# A helical minibinder against a DUF2141 protein

The starting design is a 73-residue minibinder that sits against the loops of a DUF2141 domain-containing protein from Cyanobacteriota.

Target sequence: MQKTMFATLTALAGLIIPMSVQANPSGNLRIVVDGTRQQQGQVCVSLFGGSQGFPDRGDRAVRAQCVPVGKGRTAVTFQNIAFGNYAIAVYHDRNGNGKLDRNFLGIPTEGFGFSRNPVIRTGAPRFNEAAVFVAGTETTAQIQLQYF

Starting binder sequence: SEDEAAVDEFLSAIAAKSPPGRLFYLFSRAIRELGFERLYELLLKGSRKYPDNERVRQFIAQMKERHAERQRQ

Predicted complex (target, then binder):
């Protein structure tokens, strides 16, 4: 009974914590957004790691970021993105309310776009139609906005 | 014409309360193929087939506001 109490405090002295900073390989994802019609407002980008919620459920995005509209092109970077396939939804939040405004028919009233710039055939693209593969130190995706 | 048929399909879908995804698809296709100004003209023309349809009237009112906004830019 008593010899099991020899939890030696000496085990703490000189302990070197191994550096296990990263379990999965990761890289930066740079998104370049073209075709903003005005410089007012912000460009909001949502990053999806799977089909659930893409593209409409921003609460299902793994990352999201809004930046002011840039001169000409607007660039958004997500750092430390785990390698894998991602679909990207972008909108021009011209009034700054943090959401893609839609009319009563569900049609976007602001500029929007998706990774790979898919042709819209049945509504919003499916995840696989927009997926880009992150597998290096930096991946760049160009997205062209459309306005109605 | 094909342009008029595409616009009529979209207006019919509005009147029939088609799902938002189909309405988005039809509108997106029409914008891409016609551009805003031509689509606007054909929407005004085709909407006359739906004089008592509240959804069509509401959508046309919205398009008129969009058109006026674009003319100011």
């Amino acid at each position: 009974m008593q010899k099991t109490m020899f939890a030696t405090l000496t085990a703490l002295a000189g302990l070197i914590i191994p550096m296990s900073v990263q379990a999965n390989p990761s890289g930066n994802l740079r998104i370049v957004v073209d075709g903003t019609r005005q410089q007012q407002g912000q460009v909001c980008v949502s990053l999806f790691g799977g089909s659930q919620g893409f593209p409409d459920r921003g609460d299902r995005a793994v990352r999201a970021q809004c930046v002011p509209v840039g001169k000409g092109r607007t660039a958004v970077t997500f750092q430390n993105i785990a390698f894998g396939n991602y679909a990207i939804a972008v909108y021009h939040d011209r009034n700054g309310n943090g959401k893609l405004d839609r009319n009563f028919l569900g049609i976007p009233t602001e500029g929007f776009g998706f990774s790979r710039n898919p042709v819209i055939r049945t509504g919003a693209p499916r995840f696989n139609e927009a997926a880009v593969f992150v597998a290096g130190t930096e991946t760049t995706a160009q997205i062209q906005l459309q306005y109605f | 014409s094909e342009d008029e048929a595409a616009v009529d399909e979209f207006l019919s879908a509005i009147a029939a309360k088609s799902p938002p995804g189909r309405l988005f698809y039809l509108f997106s296709r029409a914008i891409r193929e016609l551009g805003f100004e031509r689509l606007y003209e054909l929407l005004l023309k085709g909407s006359r087939k739906y004089p008592d349809n509240e959804r069509v009237r509401q959508f046309i009112a919205q398009m008129k506001e969009r058109h006026a906004e674009r003319q100011r830019q």

Binder helix 2 lies across target I107, P108, F148 and the loop around I120. Helix 4 meets target N103, F104, L105 and R94, while helix 1 touches L105 and I107. All structures and binding changes here are computational predictions, not observations.

Each round mutates the reference, meaning the best design so far, and is compared with it. Mutated residues always belong to the binder.

## The faces of helices 2 and 4

Q: Binder Y25 rests against target I120, R121 and T122. What does Y25->R do in round 1?

A: Predicted binding is weaker. The variant cannot be placed reliably on the target, so its contacts are unknown. The ring may help seat this version of helix 2.

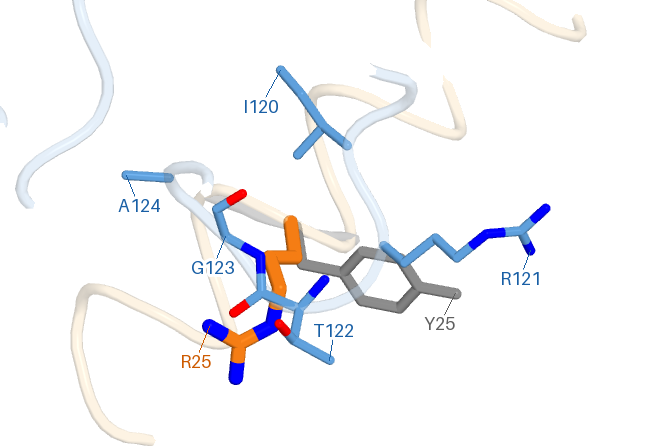
Y25->R overlaid on the reference pose near target I120, R121 and T122, with the old side chain gray, the new one orange and target residues blue. Each close-up shows one of several predicted models, with close polar atoms joined by dashes; some don't hold up in repeat predictions, and the text doesn't count them.

Q: Round 2 tries F59->G, where the binder's ring meets target F104 and L105. What follows?

A: The modelled interaction gets weaker, and no dependable pose emerges. Glycine probably leaves a hydrophobic gap and may also loosen the helix.

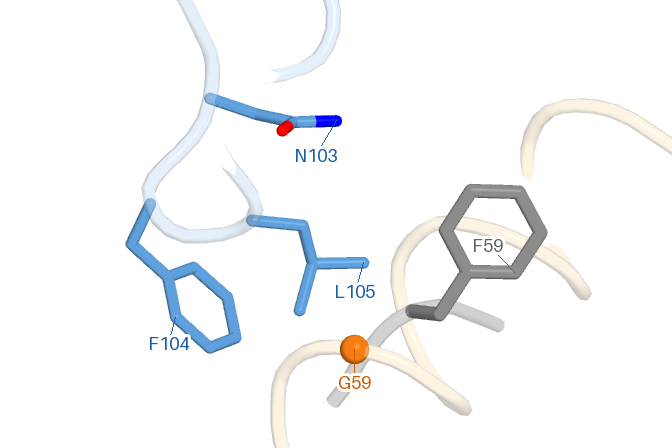
F59->G beside target N103, F104 and L105.

Q: Binder F27 touches target I107 and F148. How does F27->Y fare in round 3?

A: Predicted binding is about the same, and the reference stays. Tyrosine keeps both partners, although binder F24, Y25 and F36 lose some contact. There seems to be room for the hydroxyl, but no reward.

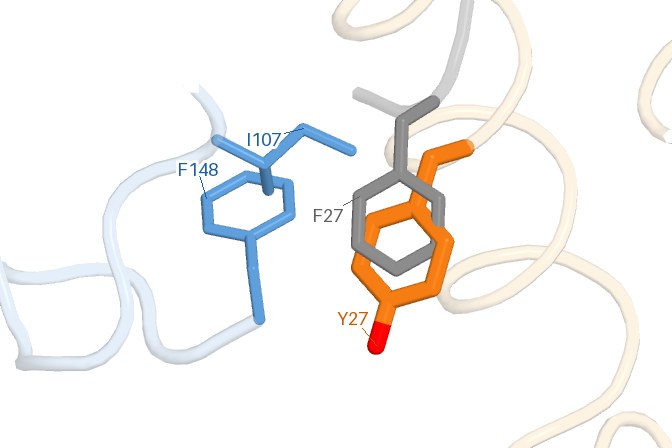
F27->Y beside target I107 and F148.

Q: Round 4 combines I31->R + F59->Y. Binder I31 contacts target F148, and F59 contacts F104 and L105. What is the effect?

A: The predicted effect is negative, and the binder's placement is uncertain. Both mutations bring polar groups to hydrophobic contacts, so either could be responsible.

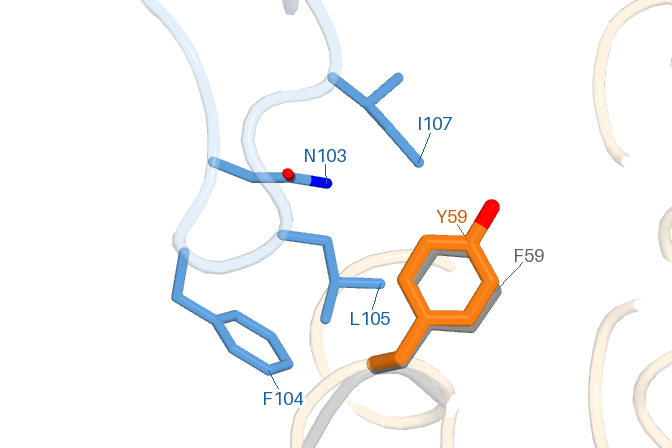
F59->Y overlaid on the reference pose near target F104, L105 and I107.

Q: Binder F24 nestles among target P108, F112, I120, G123, A124 and F148. Binder R66 hydrogen-bonds to the F148 backbone, near the like-charged target R94. What comes of F24->Y + R66->G in round 5?

A: Predicted binding is far weaker, with no trustworthy pose. A buried hydroxyl, a lost hydrogen bond or a more flexible helix could each contribute.

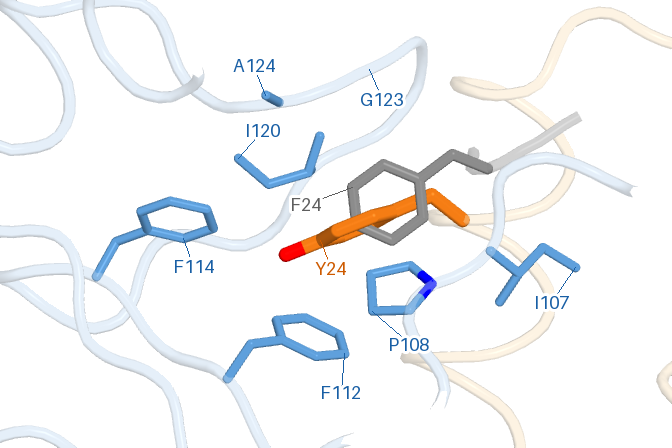
F24->Y among target P108, F112, I120, G123 and A124.

Q: Binder R32 grazes target V119 and I120, and binder Q62 hydrogen-bonds to target N103. How does round 6, R32->A + Q62->E, compare?

A: The pair is predicted to boost binding and becomes the reference. A32 rests against target R121, E62 keeps the N103 bond, and binder S28 gains a hydrogen bond to the target G123 backbone, though F24, Y25 and S28 shed some packing. Removing a positive charge near R121 may help, but neither mutation is tested alone.

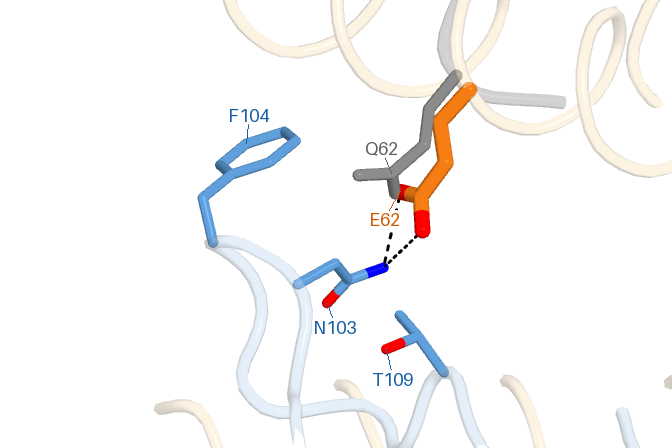
Q62->E beside target N103, F104 and T109.

## Around target F148 and the R121 loop

Q: In this reference, binder R66 only brushes target P108, T109 and F148. What does R66->V do in round 7?

A: The modelled interaction is essentially unchanged, and R66 stays. Valine just reaches F148, suggesting that arginine contributes little in this setting.

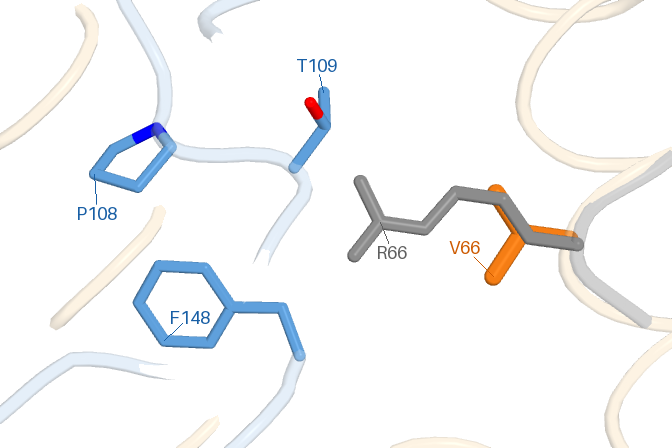
R66->V near target P108, T109 and F148.

Q: Round 8 makes F27->L at the binder's contact with target I107 and F148. What happens?

A: The variant is predicted to bind more weakly. Leucine keeps both partners and binder P20 reaches target G106, but F10 loses target I107, and F24 and S28 lose target G123. The smaller side chain may shift how the helices sit.

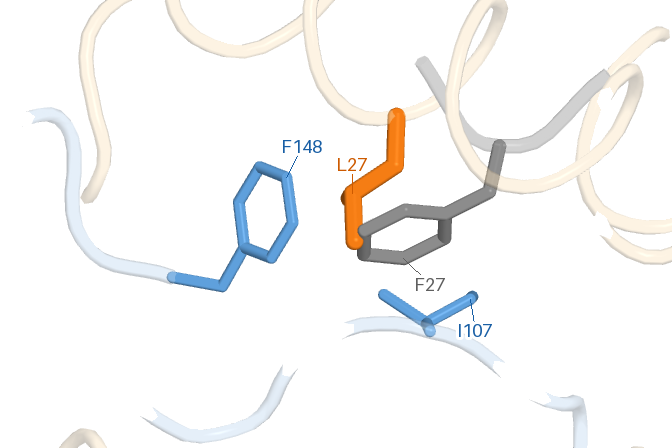
F27->L beside target I107 and F148.

Q: Binder F24 now contacts target P108, G123, A124 and F148, while Y25 contacts target T122. What does round 9, F24->M + Y25->R, bring?

A: Predicted binding is stronger, and both mutations carry forward. M24 fits against target I107, P108 and F148, and R25 keeps T122. Binder R70 gains a hydrogen bond to the target Y147 backbone and Q73 meets target R37, although S28 loses its G123 bond. Since Y25->R alone is unfavorable in round 1, its effect appears to depend on context, perhaps flexible M24 or the round 6 mutations.

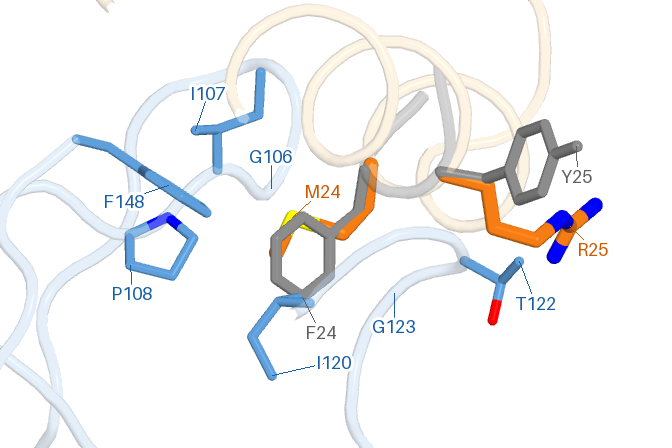
F24->M + Y25->R near target I107, P108, T122 and F148.

Q: Binder R25 touches target T122, and binder Q58 touches target F104. How does R25->L + Q58->Y fare in round 10?

A: It is predicted to diminish binding. Both positions keep their partners, while binder Q73 loses target R37. These contacts do not readily explain the result.

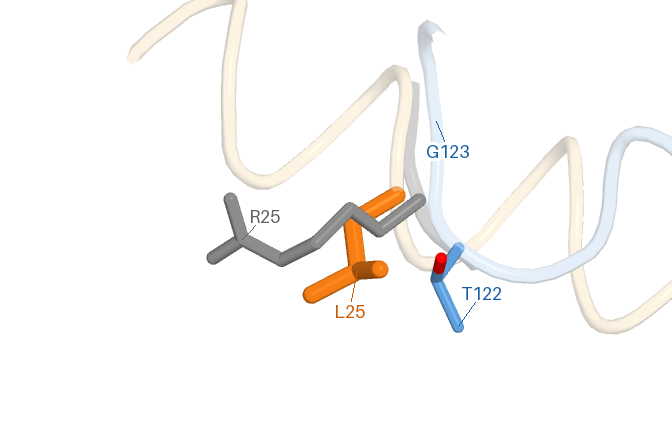
R25->L beside target T122 and G123.

Q: Binder M24 lies against target I107, P108 and F148. What is the effect of M24->R in round 11?

A: The modelled interaction gets much weaker, and no reliable pose is found. The likely cause is a charge forced into a hydrophobic hollow.

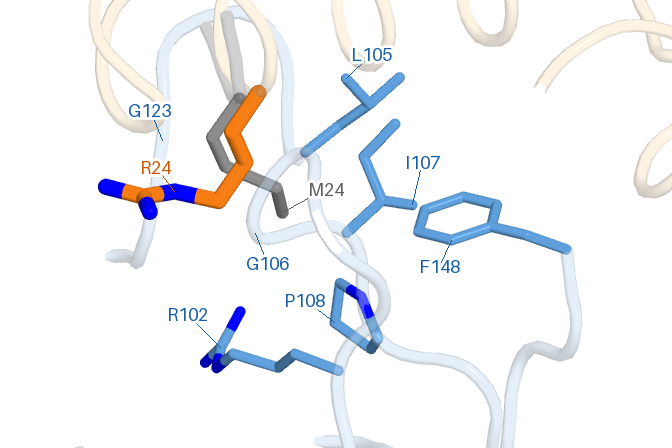
M24->R near target I107, P108, G123 and F148.

Q: Round 12 pairs R25->Y + E69->W. Binder R25 contacts target T122, and E69 forms a salt bridge with target R94. What results?

A: The predicted effect is strongly negative. Y25 meets target I120 and R121, while W69 merely skims target Q38. Binder S28 gains target F148, but M24 loses I107, and binder R29 and E33 lose their backbone hydrogen bond and salt bridge, respectively, to R121. Lost charge pairing at both target arginines is a plausible cause, though the mutations cannot be separated.

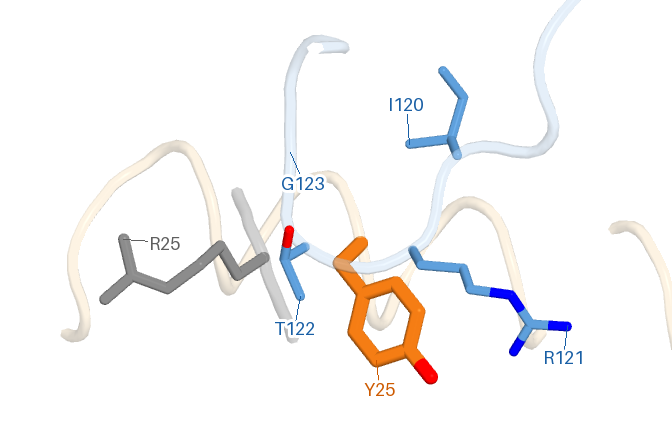
R25->Y beside target I120, R121 and T122.

## The hydrophobic patch and its rim

Q: Binder F10 contacts target I107, and F59 contacts target F104 and L105. What does F10->D + F59->Y do in round 13?

A: The variant is predicted to bind far more weakly and has no clear placement. Aspartate probably suits the nonpolar I107 poorly, and the tyrosine hydroxyl may add to the cost.

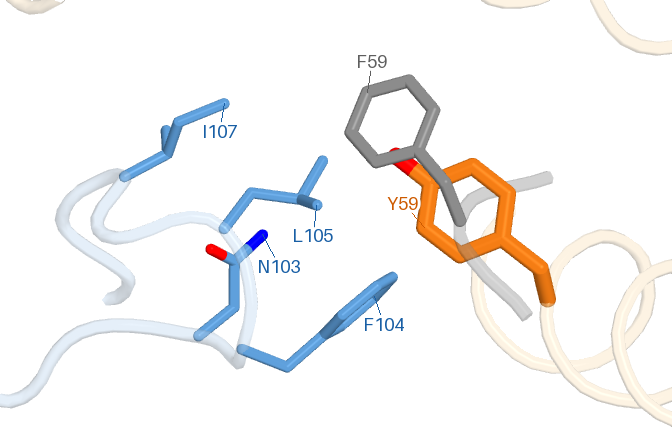
F59->Y overlaid on the reference pose near target N103, F104, L105 and I107.

Q: Binder I31 leans on target F148. How does I31->H compare in round 14?

A: This variant is predicted to bind more tightly and becomes the reference. H31 keeps F148, M24 reaches target G123, and S28 hydrogen-bonds to the backbone of target R121 and G123. Histidine's flat ring may suit F148 while letting helix 2 settle against the loop.

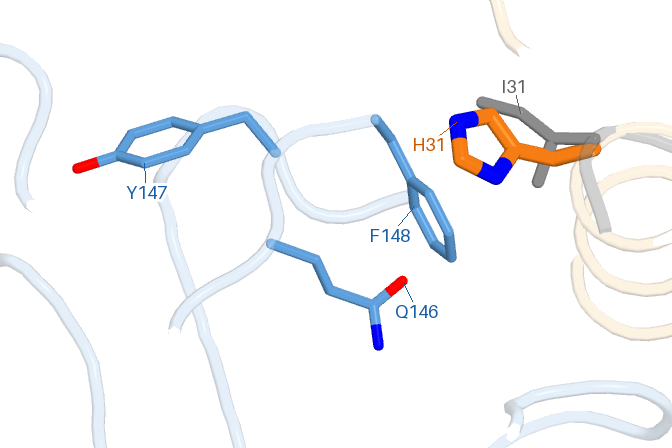
I31->H beside target Q146, Y147 and F148.

Q: Binder A32 touches target R121, and F59 spans target F104 and L105. What follows from A32->G + F59->I in round 15?

A: Predicted binding is much weaker. G32 makes no lasting contact, I59 keeps only L105, and binder S28 loses its hold on target I120, R121 and G123. Both the missing ring and a less rigid helix 2 may matter.

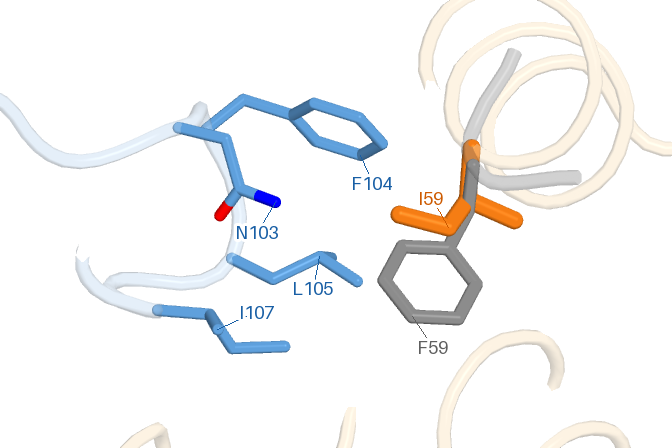
F59->I beside target F104, L105 and I107.

Q: Binder R25 contacts target T122, while S28 touches target I120 and bonds to the R121 and G123 backbone. What does R25->Q + S28->W do in round 16?

A: The pair is predicted to diminish binding greatly. Q25 keeps T122, and W28 reaches target F112, I120, G123, A124 and F148. However, serine's hydrogen bonds vanish, M24 loses G123 and F148, and A32 loses R121. The bulky ring may win its contacts by displacing its neighbors, though it is not tested alone.

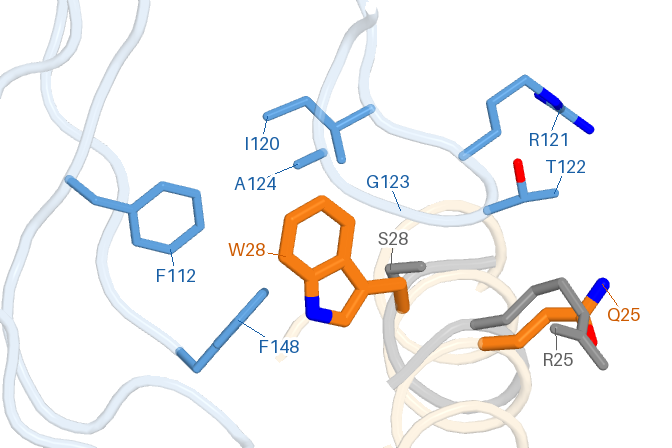
R25->Q + S28->W near target F112, I120, T122, G123 and F148.

## The whole interface

The best design is that of round 14, carrying F24->M + Y25->R + I31->H + R32->A + Q62->E. Its predicted binding is far stronger than the starting design's, and its interface is modelled with confidence.

Final binder sequence: SEDEAAVDEFLSAIAAKSPPGRLMRLFSRAHAELGFERLYELLLKGSRKYPDNERVRQFIAEMKERHAERQRQ

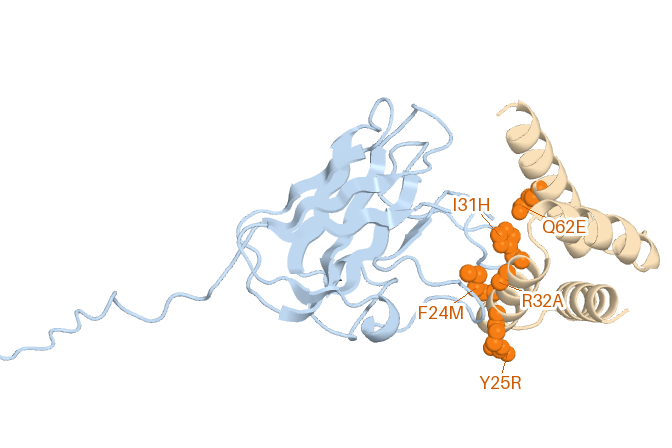
The final complex, with the target pale blue, the binder pale orange and side chains that differ from the start as orange spheres.

The predictions favor hydrophobic cover for target F104, L105, I107, P108 and F148. On the binder, that means F10 and F59, a flexible nonpolar methionine at 24, and an aromatic ring at 27, where tyrosine serves about as well as phenylalanine and leucine falls short. At 31, histidine is preferred to isoleucine.

Around this patch, the favored design keeps small side chains, S28 and A32, against the target's R121 loop, with serine bonding to its backbone. Binder E33 and E69 pair with target R121 and R94, and E62 hydrogen-bonds to target N103. Support for these choices comes from contacts and paired mutations, so it is less direct. Binder position 66 tolerates valine, and the value of R25 seems to depend on context.

The predictions argue most directly against arginine at 24 and glycine at 59. Paired mutations also suggest avoiding charge at 10, bulk at 28, glycine within the contacting helices and loss of the salt bridges.